User: The target is a GUN4-like domain-containing protein from Cyanophyceae.

Target sequence: MSLQREVELKSDAGMDYSKLRDLLKAGKWKEADEETARVMLAVANLEEESWLDNEHIDNFPCADLRTIDQLWVKYSNGRFGFSVQKRIYQGLGGTREYNREIWEKFGDKVGWREGGSWLSYIDITFEMKAPKGQLPCDCWGFWFFRNDFSFGSSLASRLVDCNL

Starting minibinder: SKLEEEIGRTLRDVMMYMREEGIDDEELISLIEDVVKNGVNEDMEYIISELEKIAKSPRLKKLTKLLKEVYEEWKRSQ

A model of the two together, with the target as the first chain:
């Protein structure tokens, strides 16, 4: 019963999530990842800037975050989604404070790192067998390759604040 | 556009590897950041030219080649 429940496409920003839903339903993981980054920028009114920062994540509408996460979780059978990433991060001891070792362990766990080095976007395989929590990844963007992954801790904190 | 998004993703990965490889050209990094944040601009050809000079590792060379190819395609679509 719960596995067949439709995700309600709620948005405080007036965003239409049907394209993201349809891509995820079709198993088009790369396209869904790119669409996730696009809709997050659009919700934050940043499409022309091609980039989210910590402030935008700290204030990201809860309804929109929930819709995006629920779509990813549903169509990946619990393998992908922000809430999956949050759980992994917190399970490694991740907090609001940056810790380089925890961030690197997180990257290893979700498959953003291999052999002690961060993967480029073109090296992501976008397959259902990818490590748990690997997707979405494009929306995490520019900020997580700095020494400061406060964007990631901001997202985790926002998910807590939104009861996700 | 899809091409502009791909340019941005490629530049983000370029910066990630520049950092891992200890390339600290602050002027180039600042120009790349501006494109990533604000979109393709007049500095792209300079950025690509400088990247071609400094990219020594296979992974930076691969990304620099991809960046050039996507940028040329973007220009044709304008």
């Amino acid at each position: 019963m719960s596995l067949q429940r439709e995700v309600e496409l709620k948005s405080d920003a007036g965003m239409d999530y049907s394209k993201l839903r349809d891509l995820l339903k079709a198993g088009k993981w790369k396209e869904a990842d790119e669409e996730t980054a696009r809709v997050m920028l659009a919700v934050a009114n940043l499409e022309e800037e091609s980039w989210l920062d910590n402030e935008h994540i700290d204030n990201f509408p809860c309804a929109d975050l929930r819709t995006i996460d629920q779509l990813w979780v549903k169509y990946s059978n619990g393998r992908f989604g922000f809430s999956v990433q949050k759980r992994i991060y917190q399970g490694l001891g991740g907090t609001r404070e940056y810790n380089r070792e925890i961030w690197e362990k997180f990257g290893d766990k979700v498959g953003w790192r291999e052999g002690g080095s961060w993967l480029s976007y073109i090296d992501i395989t976008f397959e259902m067998k990818a490590p748990k929590g690997q997707l979405p990844c494009d929306c995490w963007g520019f900020w997580f390759f700095r020494n400061d992954f406060s964007f990631g801790s901001s997202l985790a904190s926002r998910l807590v604040d939104c009861n996700l | 556009s899809k091409l502009e998004e791909e340019i941005g993703r490629t530049l983000r990965d370029v910066m990630m590897y520049m950092r891992e490889e200890g390339i600290d050209d602050e002027e180039l990094i600042s120009l790349i950041e501006d494109v990533v944040k604000n979109g393709v601009n007049e500095d792209m050809e300079y950025i690509i030219s400088e990247l071609e000079k400094i990219a020594k590792s296979p992974r930076l060379k691969k990304l620099t080649k991809l960046l050039k190819e996507v940028y040329e395609e973007w220009k044709r679509s304008q």

All structures and binding outcomes here are computed, and none has been checked by experiment. What does the binder mutation R19Y do?

Model: R19Y is predicted to stabilize the complex greatly. In binder helix 1, R19 lies against target R146 and hydrogen-bonds to N147, whereas Y19 rests against target F144, N147 and F149. An aromatic ring probably suits these phenylalanines better than a positive charge suits the neighborhood of R146. Binder R12 and V36 also gain hydrogen bonds to the backbone of target S50. This candidate becomes the current lead.

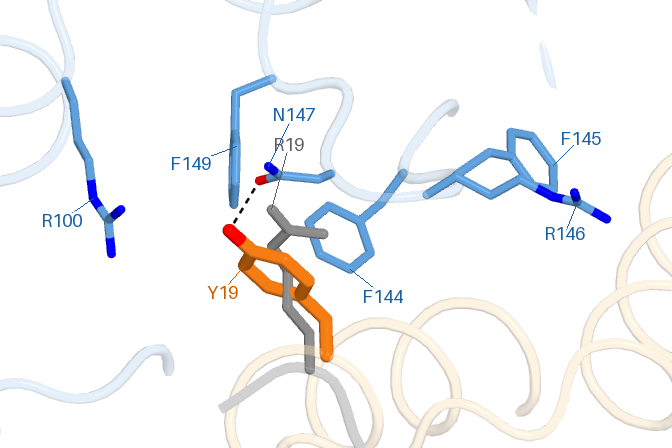
R19Y is shown near target F144, R146, N147 and F149, with the old side chain in gray, the new one in orange and target residues in blue. Only one of the repeated predictions is pictured each time, with dashes for its possible hydrogen bonds; the discussion ignores those that don't recur across predictions.

User: What about R12I+L66G on that lead?

Model: The pair brings a large predicted loss. In the lead, R12 in helix 1 forms a salt bridge with target D138, hydrogen-bonds to the backbone of S50 and G141, and touches F142. Binder L66, in helix 4, leans on target I122. The candidate cannot be placed reliably, so its contacts are unknown. Isoleucine lacks arginine's polar group and glycine can weaken a helix, so either could contribute. The lead stays.

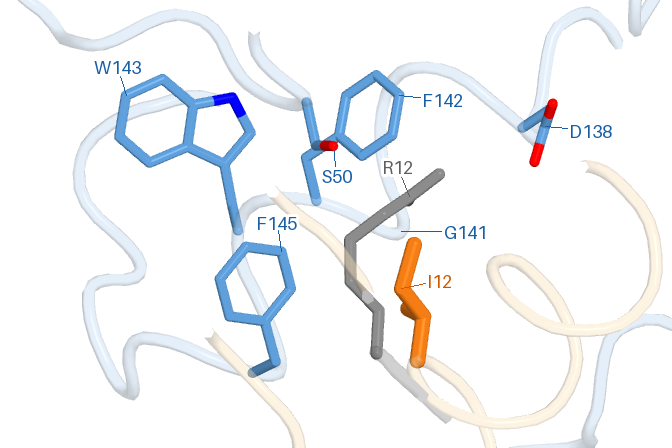
R12I is shown with target S50, D138, G141 and F142.

User: And R12L alone?

Model: Predicted binding is sharply reduced, and the mutation is dropped. No dependable bound arrangement emerges even with binder L66 intact, so replacing R12 is enough to do the damage. Leucine favors helices, but it can neither pair with target D138 nor donate side-chain hydrogen bonds to the target backbone, which is the likely problem.

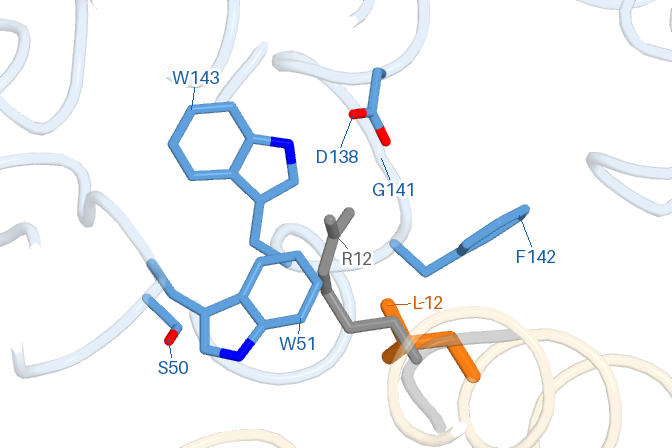
R12L appears among target S50, W51, D138, G141 and F142.

User: How does E26D fare?

Model: Predicted binding is essentially unchanged. E26, in binder helix 2, forms a salt bridge with target R146, which the shorter aspartate only grazes. Binder I29 meanwhile comes into contact with R146. Either the bridge matters little or the new contact offsets its loss. The lead keeps E26.

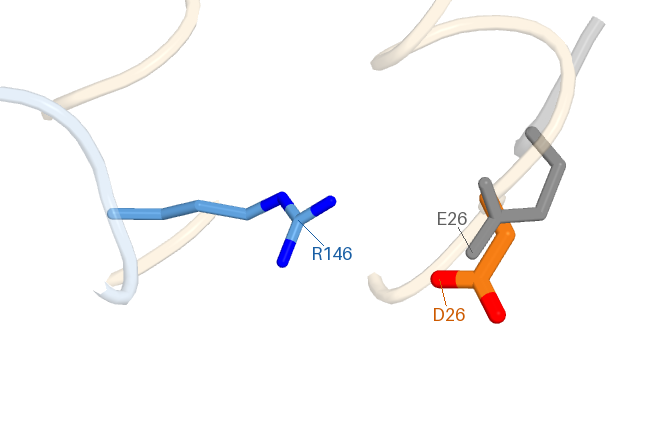
E26D is shown beside target R146.

User: What happens with R9M?

Model: R9M is computed to be strongly unfavorable. R9, in binder helix 1, lies against target Y121 and forms salt bridges with E34 and D138. Methionine is long and flexible but uncharged, which suggests that nonpolar contact alone is not enough at this acidic patch. The candidate's position on the target is uncertain, and the lead stands.

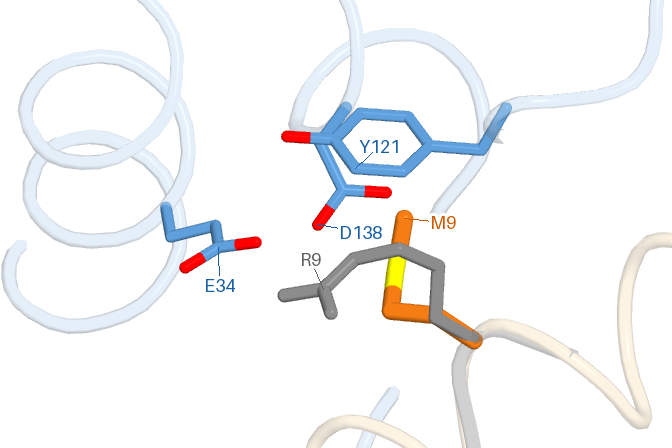
R9M is laid onto the earlier design's pose, near target E34, Y121 and D138.

User: What does E5D+D13E do?

Model: It is predicted to destabilize the complex severely and is not kept. Both positions are in binder helix 1, where E5 only brushes target R38, while D13 sits against target S120 and hydrogen-bonds to the backbone of Y121. The candidate has no trustworthy bound structure. Since the charges are preserved, length may matter, perhaps because glutamate overshoots that backbone bond, but neither mutation is tested alone.

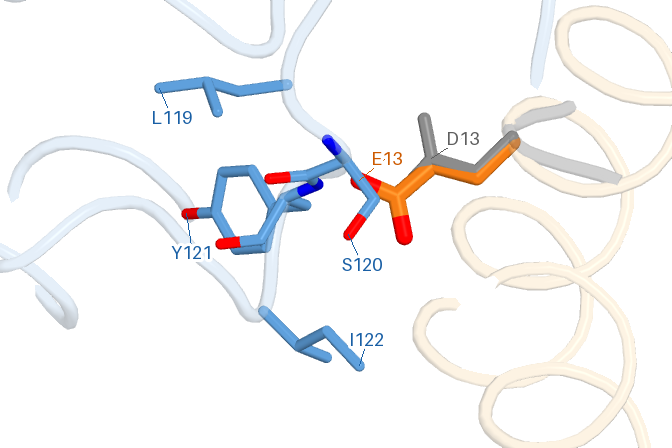
D13E is overlaid on the earlier design's pose, beside target S120, Y121 and I122.

User: How about R9K?

Model: The predicted effect is strongly negative, so the lead retains R9. Lysine could in principle pair with target E34 or D138, yet the candidate finds no convincing placement. Together with R9M, this suggests that the site needs more than length or charge, probably the flat guanidinium group and hydrogen-bonding geometry of arginine.

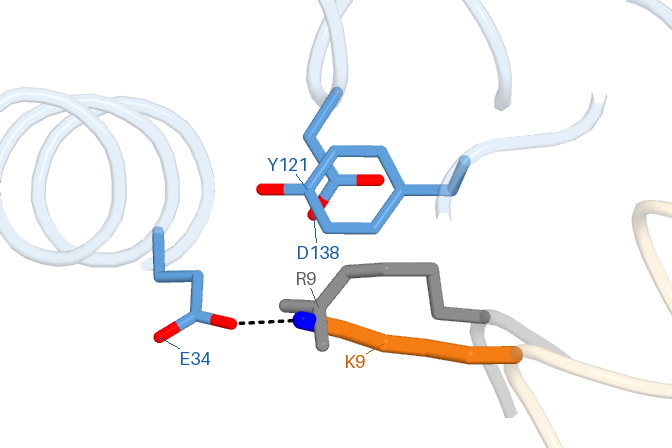
R9K is shown with target E34, Y121 and D138.

User: What is the result for E33M?

Model: Predicted binding is reduced. E33, in binder helix 2, contacts target F145 and forms a salt bridge with R146. Methionine keeps F145 and reaches target W51, but gives up the bridge. Binder R12 and V36 also lose their contacts with target S50, although R12 gains a hydrogen bond to the backbone of target D138. The new contacts apparently do not repay these losses, and E33 stays.

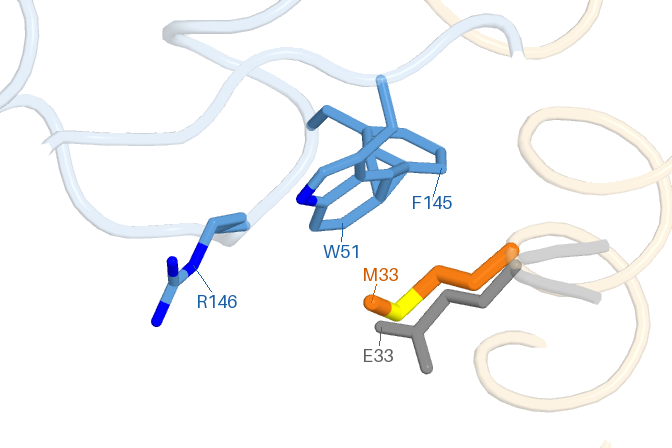
E33M appears with target W51, F145 and R146.

User: And E20D+K37Q?

Model: This candidate is computed to be highly unfavorable, leaving the lead as it is. Binder E20, in helix 1, hydrogen-bonds to target S117 and the backbone of W118, while binder K37, in helix 2, lies along target W51. Aspartate may fall short of its partners, and glutamine may suit the tryptophan less well. With no reliable model of the new complex, the cause remains open.

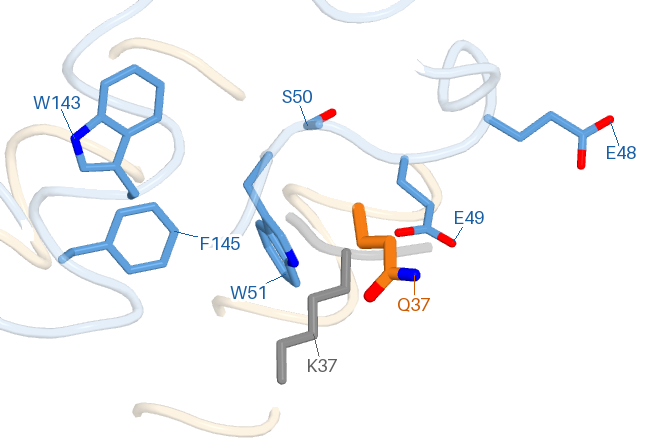
K37Q is shown near target E49, W51, W143 and F145.

User: What does E5M do?

Model: E5M gives a predicted gain. Where glutamate in binder helix 1 hardly reaches target R38, methionine settles against A37, R38 and L41 on a target helix. That surface seems to favor a nonpolar side chain despite the charge on R38. Elsewhere, binder E20 and I29 gain contact with target S117 and R146 respectively, and binder V36 loses contact with target S50. The current lead is now E5M+R19Y.

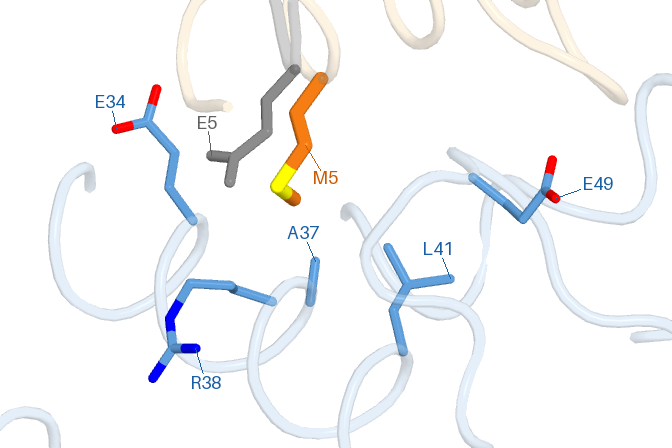
E5M is shown with target A37, R38 and L41.

User: How does Y17V+L66H compare with that lead?

Model: Predicted binding is improved. Y17, in binder helix 1, hydrogen-bonds to the backbone of target W118 and S120, whereas valine only skims S120. In helix 4, histidine keeps the leucine's contact with target I122. Binder M16 gains contact with target F149, and binder R59 gains a hydrogen bond to the backbone of target W118.

Against that, binder R9 and E26 lose their salt bridges to target E34 and R146 respectively, binder E20 loses its hydrogen bond to target S117, and binder E6 comes close to the like-charged target E34. These contacts do not clearly explain the improvement, and neither mutation can be credited alone. Both carry forward, making the current lead E5M+Y17V+R19Y+L66H.

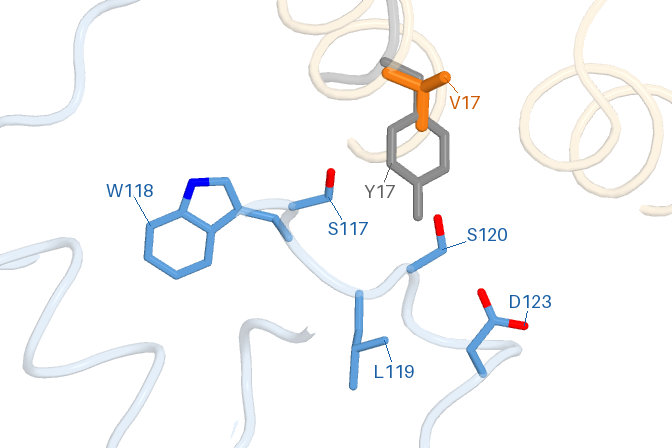
Y17V appears beside target S117, W118 and S120.

User: What about M16I?

Model: The predicted effect is about neutral. M16, in binder helix 1, touches target W118, F144 and F149, while isoleucine reaches only W118. The phenylalanine contacts may be dispensable here, perhaps because binder Y19 also covers those rings. The lead keeps M16.

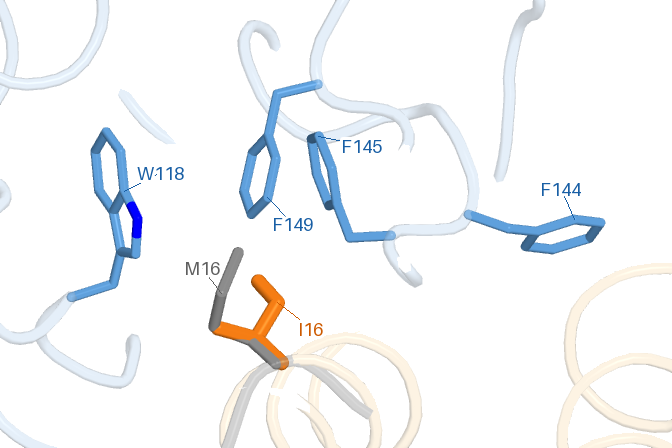
M16I is shown among target W118, F144, F145 and F149.

User: How does R9W fare?

Model: A large predicted loss follows, and R9 stays. In the current lead, the arginine still rests on target Y121 and pairs with D138. With tryptophan, the binding arrangement is unresolved. Its ring is flat but bulky and neutral, so this result, like those for methionine and lysine, points to a need for arginine's combination of shape and charge.

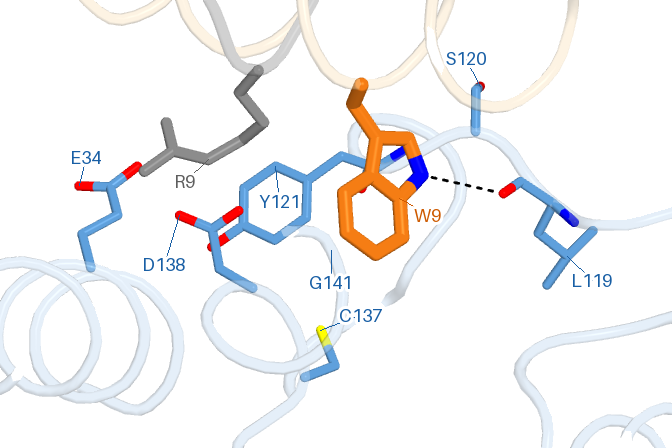
R9W is shown near target E34, Y121, D138 and G141.

User: What happens with L63M?

Model: L63M is predicted to destabilize the complex and is set aside. At this position in binder helix 4, both leucine and methionine contact target S120 and I122, so the contacts do not explain the difference. Methionine's greater flexibility is one possible cost.

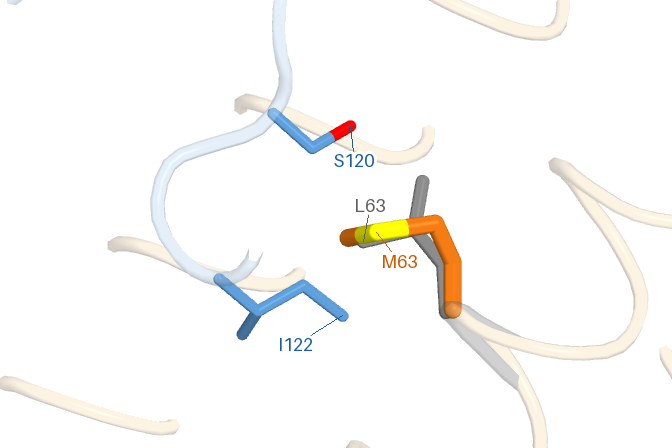
L63M appears with target S120 and I122.

User: And D13I+R59K?

Model: Predicted binding is greatly reduced, so the lead holds. Binder D13, in helix 1, hydrogen-bonds to the backbone of target Y121, and binder R59, in helix 4, to that of target W118 in the same loop. An isoleucine side chain cannot make such a bond, and lysine has a different reach from arginine. A weaker hold on this loop is plausible, but the new contacts cannot be modelled with confidence and the mutations' effects cannot be separated.

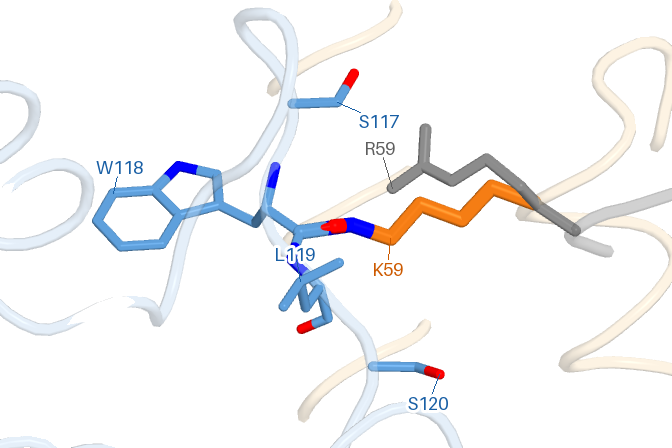
R59K is shown beside target S117, W118, L119 and S120.

User: Which design ranks highest overall?

Model: E5M+Y17V+R19Y+L66H does, with a large predicted gain over the start and a confidently modelled interface.

Its sequence is: SKLEMEIGRTLRDVMMVMYEEGIDDEELISLIEDVVKNGVNEDMEYIISELEKIAKSPRLKKLTKHLKEVYEEWKRSQ

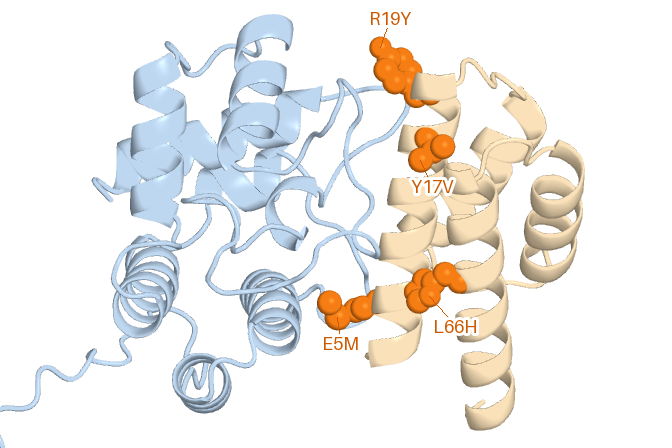
The whole final complex is shown with the target in pale blue, the binder in pale orange and the side chains that differ from the start as orange spheres.

User: What does this target want from a binder?

Model: The predictions favor an interface carried mainly by binder helix 1, with arginines at positions 9 and 12 paired with target D138. On the same helix, they favor tyrosine at 19 against target F144 and F149, and methionine at 5 against target A37, R38 and L41. Binder position 16 accepts either methionine or isoleucine beside target W118. Binder D13 and E20, along with R59 in helix 4, hydrogen-bond to the backbone of the target loop containing W118 and Y121. They appear worth keeping, though the evidence comes only from paired mutations.

In binder helix 2, glutamate is preferred to methionine at 33, near target R146, while position 26 takes either acidic residue. Binder K37 lies among the target's aromatic residues, but its own contribution is untested. In helix 4, leucine is preferred to methionine at 63, against target S120 and I122, and histidine at 66 is favored in combination with valine at 17.

The predictions argue most strongly against replacing binder R9 or R12. They also discourage trading a polar contact at binder position 33 for a nonpolar one, or assuming that a similar side chain is a safe substitute, since even R9K and L63M reduce predicted binding.